Target, a ricin B lectin domain-containing protein from Rhizophagus: MKFNTLLLLLTTLTAVALSQRLGQTIIHLLDQDLYWGLNDTDVVLYPGGVRPAIWTRIPFHDGTSINIDGKSVQYNGDSKPLTIEEPNGSLAQRWIFEDGPEGSFLICSREDINECATAFEEPSGWPKWAVKAENRTYSHLQLWKMYGIPL

Starting design, a 73-residue minibinder: SIEEELERIFREYMAALKEFEEALSMVDYLNREAPENGKTGLDLEIYQYAMKAISLFQKMRELEKQYQALAAQ

Structure prediction before any mutation:
Amino acid sequence: MKFNTLLLLLTTLTAVALSQRLGQTIIHLLDQDLYWGLNDTDVVLYPGGVRPAIWTRIPFHDGTSINIDGKSVQYNGDSKPLTIEEPNGSLAQRWIFEDGPEGSFLICSREDINECATAFEEPSGWPKWAVKAENRTYSHLQLWKMYGIPL
Amino acid sequence: SIEEELERIFREYMAALKEFEEALSMVDYLNREAPENGKTGLDLEIYQYAMKAISLFQKMRELEKQYQALAAQ
């Protein structure tokens, strides 16, 4: 076995372990085949079969940001859609992932910890589903699964 | 030669690894220094170093694939 081949293998294993501190993920409802995506700046849900958006989670000292296209998911108040905005360091762009059943999570705003990402079915249009902040209820519409994307 | 190309790929991999480790160290350092609200300059830097680390890791994985493919000849 060549020395460089062994070193490359060992350093790759170390780098994989270190890379787990940064998360690239697909986010979907626990009980439905609906995935986080974008419509312009609005966070929305698309059904399976549409290529899912890949989100980057970045840990900060005061919570986790959820990012795509150089922008961060923002809490905009109760019953308001989540949007992607320029990074601004505010608690509105920081999220807490609370453990739920079956390996799911509530995704709640650091700005108002009782407000969590919640699926809403729109009466008409495409995409049919929005993601809005609502008070914590533990409903099926607030329980998310994350599917890690290997780097 | 194949051996020269393998060494070049290995050197590029090790350089990318060093930059990757440095970028992660900067994320850790800046998170220790940014406990105050409203420090958007540090938050933007943390974001940039995190994205740099992701890019460098992807480069390392591509170089690893190239190395293994060439070494298997």

The binder lays two helices across a site with two parts. One is the target's N-terminal helix, rich in leucine and threonine, with the charged R21 near its end. The other is a patch of strands and loops, where target I58 and F60 offer nonpolar surface beside H61, N67 and R94. Every structure and outcome here is computed, and none comes from a measurement.

## Trial 1: N31V and P35Y

The edits N31V and P35Y, both in binder helix 1, are predicted to destabilize the complex relative to the starting design. Binder N31 hydrogen-bonds to the backbone of target P59 and H61 and rests against F60, while binder P35 only grazes H61. Valine has no amide to make those bonds, a plausible cost, but the variant cannot be placed reliably enough to check. Neither edit is kept.

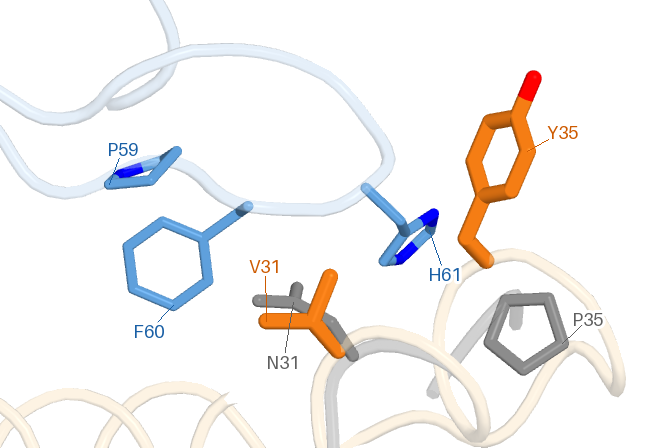
N31V and P35Y overlaid on the starting pose, with old side chains in gray, new ones in orange, and target P59, F60 and H61 in blue. Each close-up shows one of several predicted models, with close polar atoms joined by dashes; the text counts only contacts that most of the models share.

## Trial 2: L17I and Y47F

L17I in helix 1 and Y47F in helix 2 are predicted to be tolerated, with no clear gain. Binder I17 keeps the contact with target T11 and adds A15. Binder F47, lacking the tyrosine hydroxyl, loses a hydrogen bond to the backbone of target G70, but still lies against I58, N67 and G70 and now reaches P87. The ring may matter more than its hydroxyl. The starting design stays.

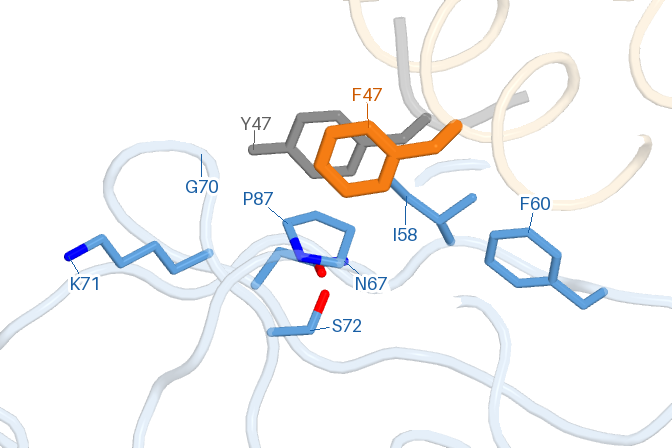
Y47F among target I58, N67, G70 and P87.

## Trial 3: L44I and A50S

With L44I and A50S in helix 2, the modelled interface is about as good as before. Binder position 44 has no stable partner with either side chain. At position 50, the more polar serine keeps target I58 but loses L22. Binder L24 also leaves target L22, and binder N31 loses its bond to target P59. These losses appear to cost little, but nothing is carried forward.

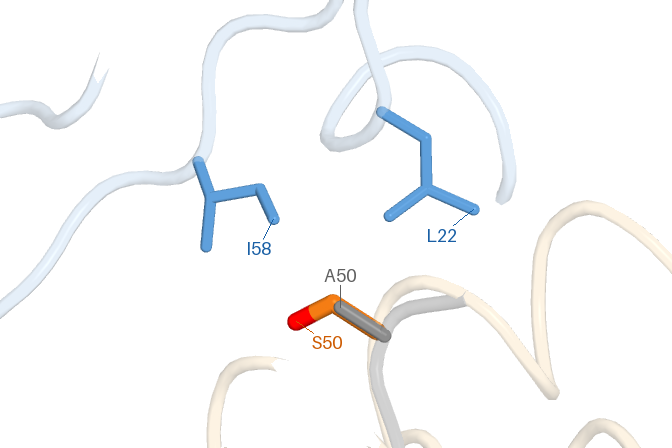
A50S beside target L22 and I58.

## Trial 4: D28W and Q68Y

Combining D28W in helix 1 with Q68Y in helix 2 is computed to be unfavorable. Binder D28 forms a salt bridge with target R21, whereas binder Q68 just brushes target T5 and L8. A neutral tryptophan cannot preserve the charge pair, which may explain the result, although the variant's placement is uncertain. Both edits are dropped.

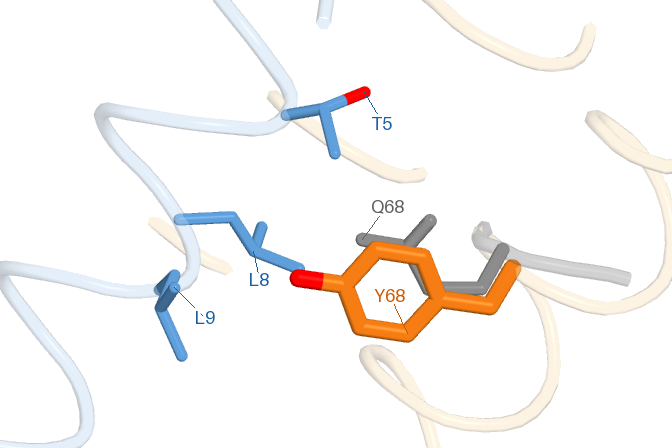
Q68Y near target T5, L8 and L9.

## Trial 5: Y47F and F57Q

The helix 2 edits Y47F and F57Q come out roughly neutral in silico. Binder F47 again gives up the bond to target G70 and gains P87. Binder F57 covers target A15, V16, S19 and L151; glutamine keeps L151 and hydrogen-bonds to S19. Elsewhere, binder M14 and E21 gain contacts while binder Y13 loses hydrogen bonds, so gains and losses may cancel. The starting design remains the best design so far.

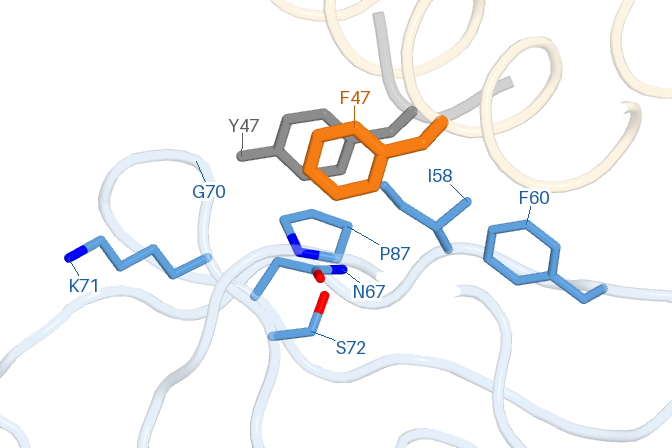
Y47F with target I58, N67, G70 and P87 around it.

## Trial 6: P35R and I54L

P35R in helix 1 and I54L in helix 2 are predicted to stabilize the complex. Binder R35 lies against target H61, which proline scarcely reaches. Binder L54 trades target L22 for Q24 and T56, and binder M14 and L44 pick up target T11 and N88, respectively. Arginine's reach and leucine's different branching may improve the fit, and both residues suit a helix well, but their contributions cannot be separated. Both are carried forward.

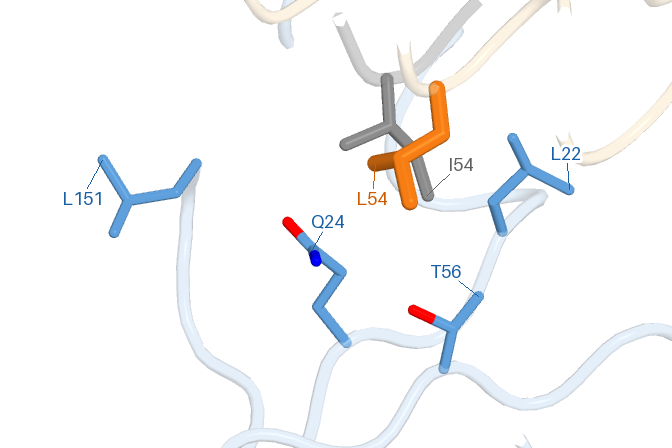
I54L among target L22, Q24, T56 and L151.

## Trial 7: D28N and D43E

A variant with D28N in helix 1 and D43E in helix 2 underperforms the best design so far in silico. Uncharged binder N28 no longer pairs with target R21. Binder E43 keeps its charge and its contacts with target F60 and G89, yet loses the salt bridge to R94, perhaps because the extra carbon misplaces the carboxylate. The binder also shifts. Two conservative edits thus remove both charge pairs, and neither is kept.

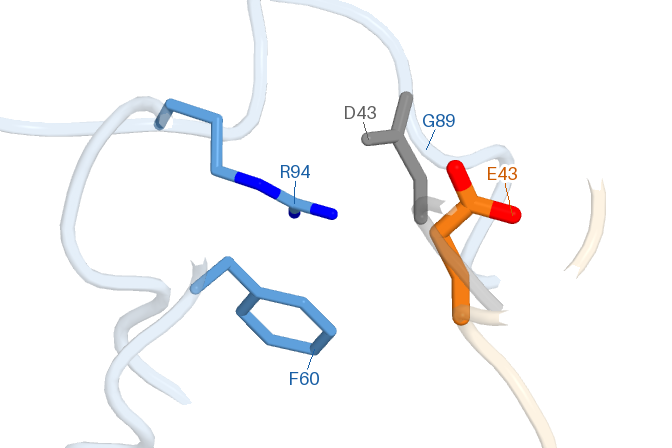
D43E beside target F60, G89 and R94.

## Trial 8: L24Y and I46D

L24Y in helix 1 and I46D in helix 2 are predicted to be severely damaging. Binder L24 sits against target L18 and L22, and binder I46 against target F60. No dependable arrangement emerges for the variant. Tyrosine may crowd the leucines, and aspartate would bring a charge to a nonpolar ring with nothing to repay its loss of water. The pair is discarded.

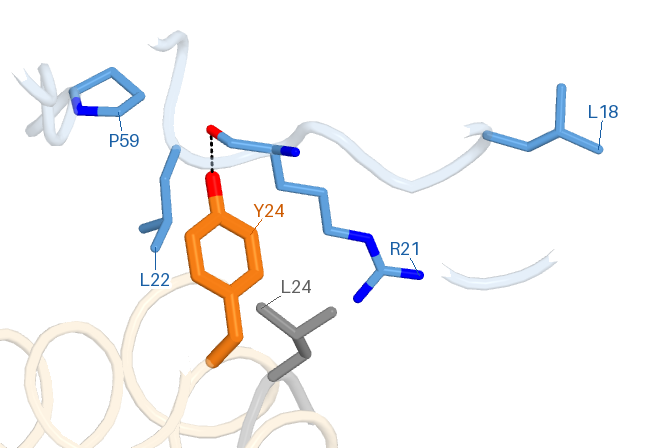
L24Y near target L18, R21, L22 and P59.

## Trial 9: F20H and A34R

The helix 1 edits F20H and A34R are computed to be strongly unfavorable. Binder F20 spans target A15, L18 and S19, while binder A34 sits against target H61. Histidine may be too polar for the first spot, or arginine too large for the second, but the variant's geometry is too uncertain to decide. The best design so far stands.

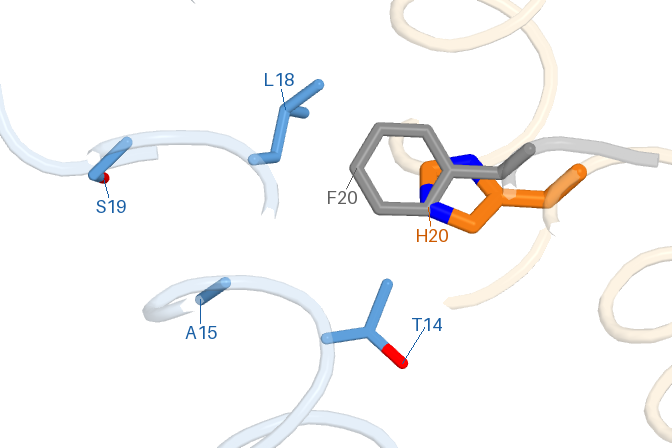
F20H facing target T14, A15, L18 and S19.

## Trial 10: L6R and Y47L

With L6R in helix 1 and Y47L in helix 2, the modelled interface deteriorates sharply. Binder L6 only skims target M1, whereas binder Y47 meets target I58, N67 and P87 and bonds to the G70 backbone. Since phenylalanine is tolerated at 47, loss of the flat ring is a reasonable suspect, though there is no trustworthy pose to confirm it. Neither edit is retained.

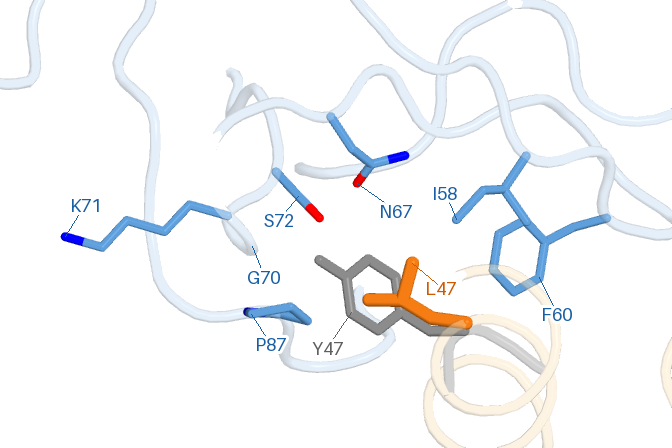
Y47L overlaid on the earlier pose, with target I58, N67, G70 and P87.

## Trial 11: F10M and D28F

F10M and D28F, both in helix 1, are predicted to destabilize the complex greatly. Binder F10 lies against target N4, L7 and L8; where methionine would sit is unresolved. Phenylalanine at 28 cannot form the salt bridge to target R21. Its loss recurs from trials 4 and 7, suggesting that the charge matters, although a second edit is always present. Both edits are rejected.

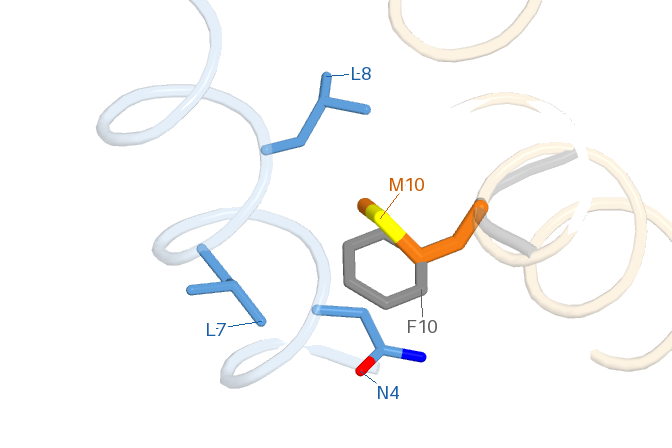
F10M overlaid on the earlier pose, with target N4, L7 and L8.

## Trial 12: L44I and Y47Q

Together, L44I and Y47Q in helix 2 underperform in silico. In the best design so far, binder L44 touches target P87 and N88, and isoleucine holds neither. Binder Q47 keeps target I58 but loses N67, P87 and the bond to G70. Both edits thin the packing on this patch, which probably accounts for the decline, and both are dropped.

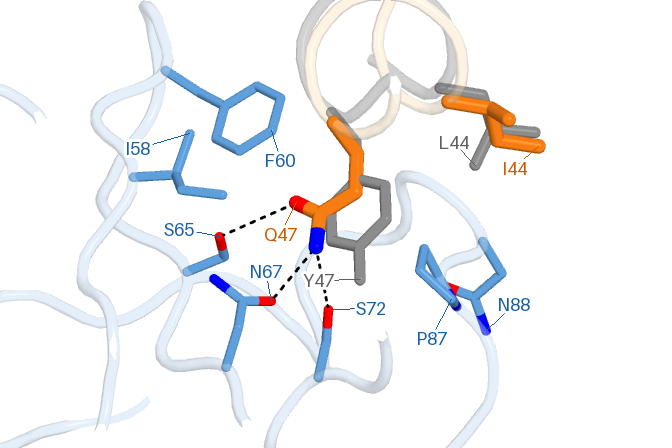
Y47Q and L44I near target I58, N67, P87 and N88.

## Trial 13: A34V and F57M

A34V in helix 1 and F57M in helix 2 are predicted to be highly damaging. The original residues contact target H61 and the A15, V16, S19 and L151 surface, respectively; the new ones cannot be located with confidence. Position 57 accepts glutamine in trial 5, so suspicion leans toward valine, which is bulkier than alanine and less suited to a helix. The pair is not kept.

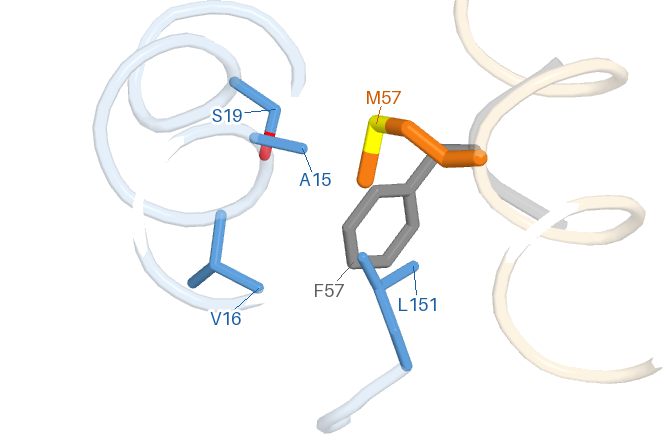
F57M beside target A15, V16, S19 and L151.

## Trial 14: L54H and R61N

The helix 2 pair L54H and R61N is computed to be unfavorable. Binder H54 keeps target Q24 and T56 and adds L22, and binder N61 meets target L151 more fully than arginine does. These local contacts do not explain the result. The cost may lie farther away, where binder F10 loses target N4 and binder L44 loses target P87 and N88. The best design so far is unchanged.

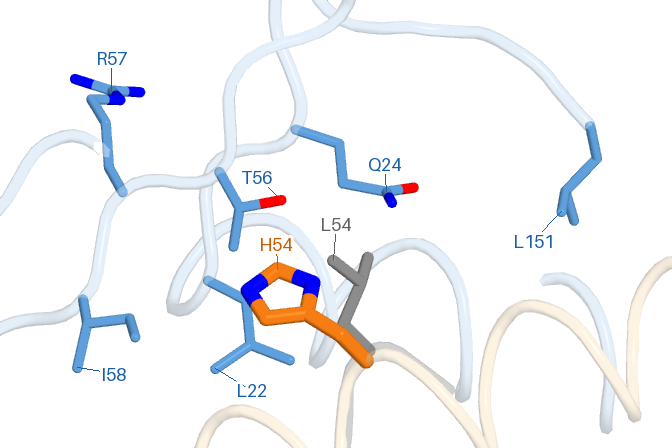
L54H among target L22, Q24, T56 and L151.

## Trial 15: F10V and Y47F

With F10V in helix 1 and Y47F in helix 2, the modelled interface improves greatly. Binder V10 gives up target N4 and L8 and only grazes L7. Binder F47 keeps target I58, N67 and P87 and rests against G70 without the hydrogen bond. The whole binder shifts: its L17, L24 and L54 gain target L18, R21 and L22, respectively, while its Y13 loses hydrogen bonds to target T12.

The benefit may come from this reseating, since valine itself contributes little contact. Y47F appears earlier in two neutral pairs, and neither edit can be credited alone. Both are carried forward.

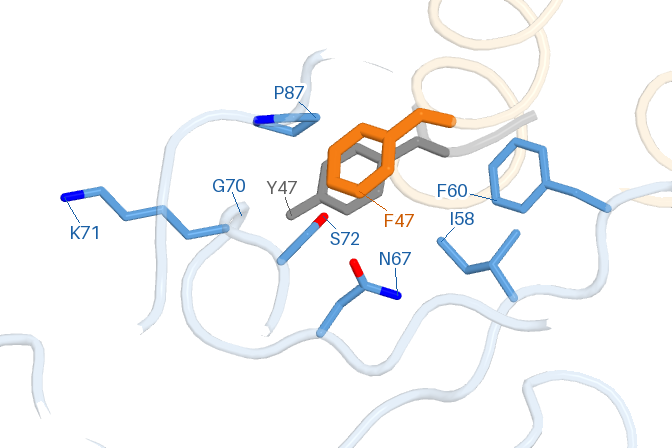
Y47F against target I58, N67, G70 and P87.

## Trial 16: F20S and A53L

The variant carrying F20S in helix 1 and A53L in helix 2 underperforms by a wide margin in silico. Binder F20 now covers target L18 and L22, whereas small, polar serine hardly reaches L18. Binder A53 brushes target L22, and the larger leucine finds no lasting partner. The pose moves, and binder F57 loses target A15 and L22. Lost nonpolar packing is a likely cause. Neither edit stays.

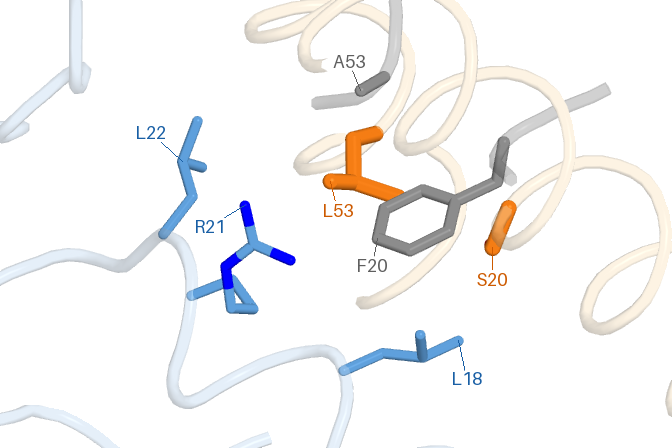
F20S and A53L near target L18, R21 and L22.

## Trial 17: Y13M and N31D

Y13M and N31D in helix 1 are computed to be very unfavorable. Binder M13 keeps target T11 and adds L8. Binder D31 hydrogen-bonds to target H61 but loses the bond to the P59 backbone, presumably because aspartate lacks asparagine's donor group. Binder L17 and F57 both leave target L18, and binder A34 leaves target H61. These losses may contribute, though the contacts do not clearly explain so large a drop. The edits are discarded.

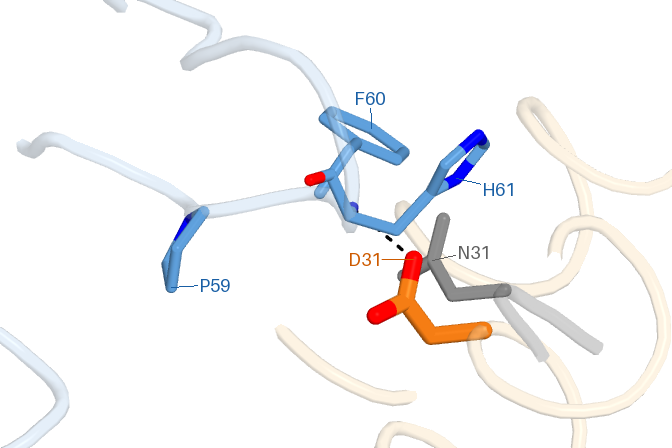
N31D beside target P59, F60 and H61.

## Trial 18: V10F and Y13F

V10F and Y13F in helix 1 are predicted to be highly advantageous. The restored binder F10 lies against target F3 and L7, and binder F13 moves from target T11 to L7 and L10. The pose shifts again, bringing binder L17 to target L10 and binder F20 to target T14 and A17, while binder N31 releases target P59 and F60.

Removing the hydroxyl at 13 may let both rings settle on a more hydrophobic face of the target helix. Position 10 changes in opposite directions in two favorable pairs, so its preference probably depends on its neighbors. Both edits are kept.

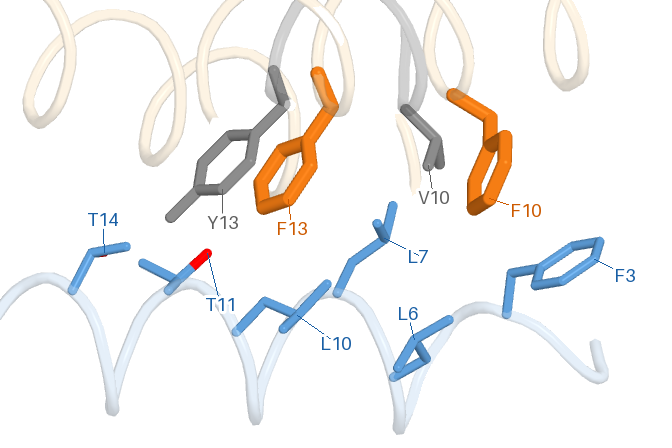
V10F and Y13F along target F3, L7, L10 and T11.

## The final design

The design from trial 18 is the best overall: SIEEELERIFREFMAALKEFEEALSMVDYLNREARENGKTGLDLEIFQYAMKALSLFQKMRELEKQYQALAAQ

It differs from the start by Y13F, P35R, Y47F and I54L, with position 10 back to phenylalanine. It far outperforms the starting design in silico, and its interface is predicted with confidence.

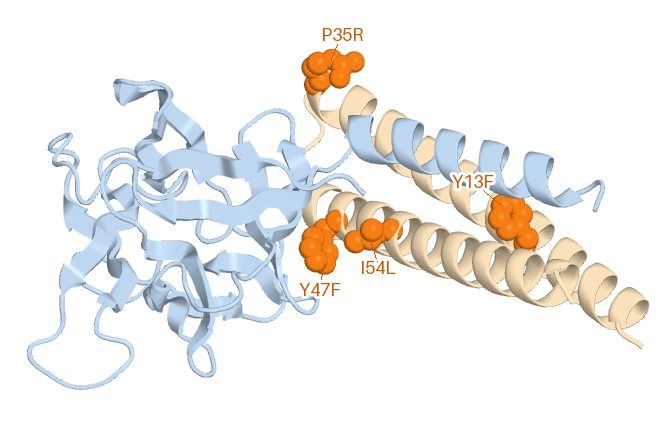
The final complex, with the target in pale blue, the binder in pale orange, and side chains that differ from the start as orange spheres.

## What this target wants from a binder

Along the target's N-terminal helix, the predictions favor a continuous hydrophobic face. Binder F10, F13 and L17 cover target F3, L7 and L10, while binder F20, L24, L54 and F57 gather around target L18. On the neighboring patch, they favor an aromatic ring at binder 47 against target I58, N67 and P87, with no need for a hydroxyl. Nonpolar binder I46 suits target F60, and small binder A34 suits target H61. Aspartates at binder 28 and 43 supply the salt bridges to target R21 and R94.

The predictions disfavor variants that replace those aspartates, remove the ring at 47, put polar side chains at 20 or 46, or enlarge 24 or 34. Because all edits come in pairs and the pose can move, each preference is an inference, to be judged in the context of the whole interface.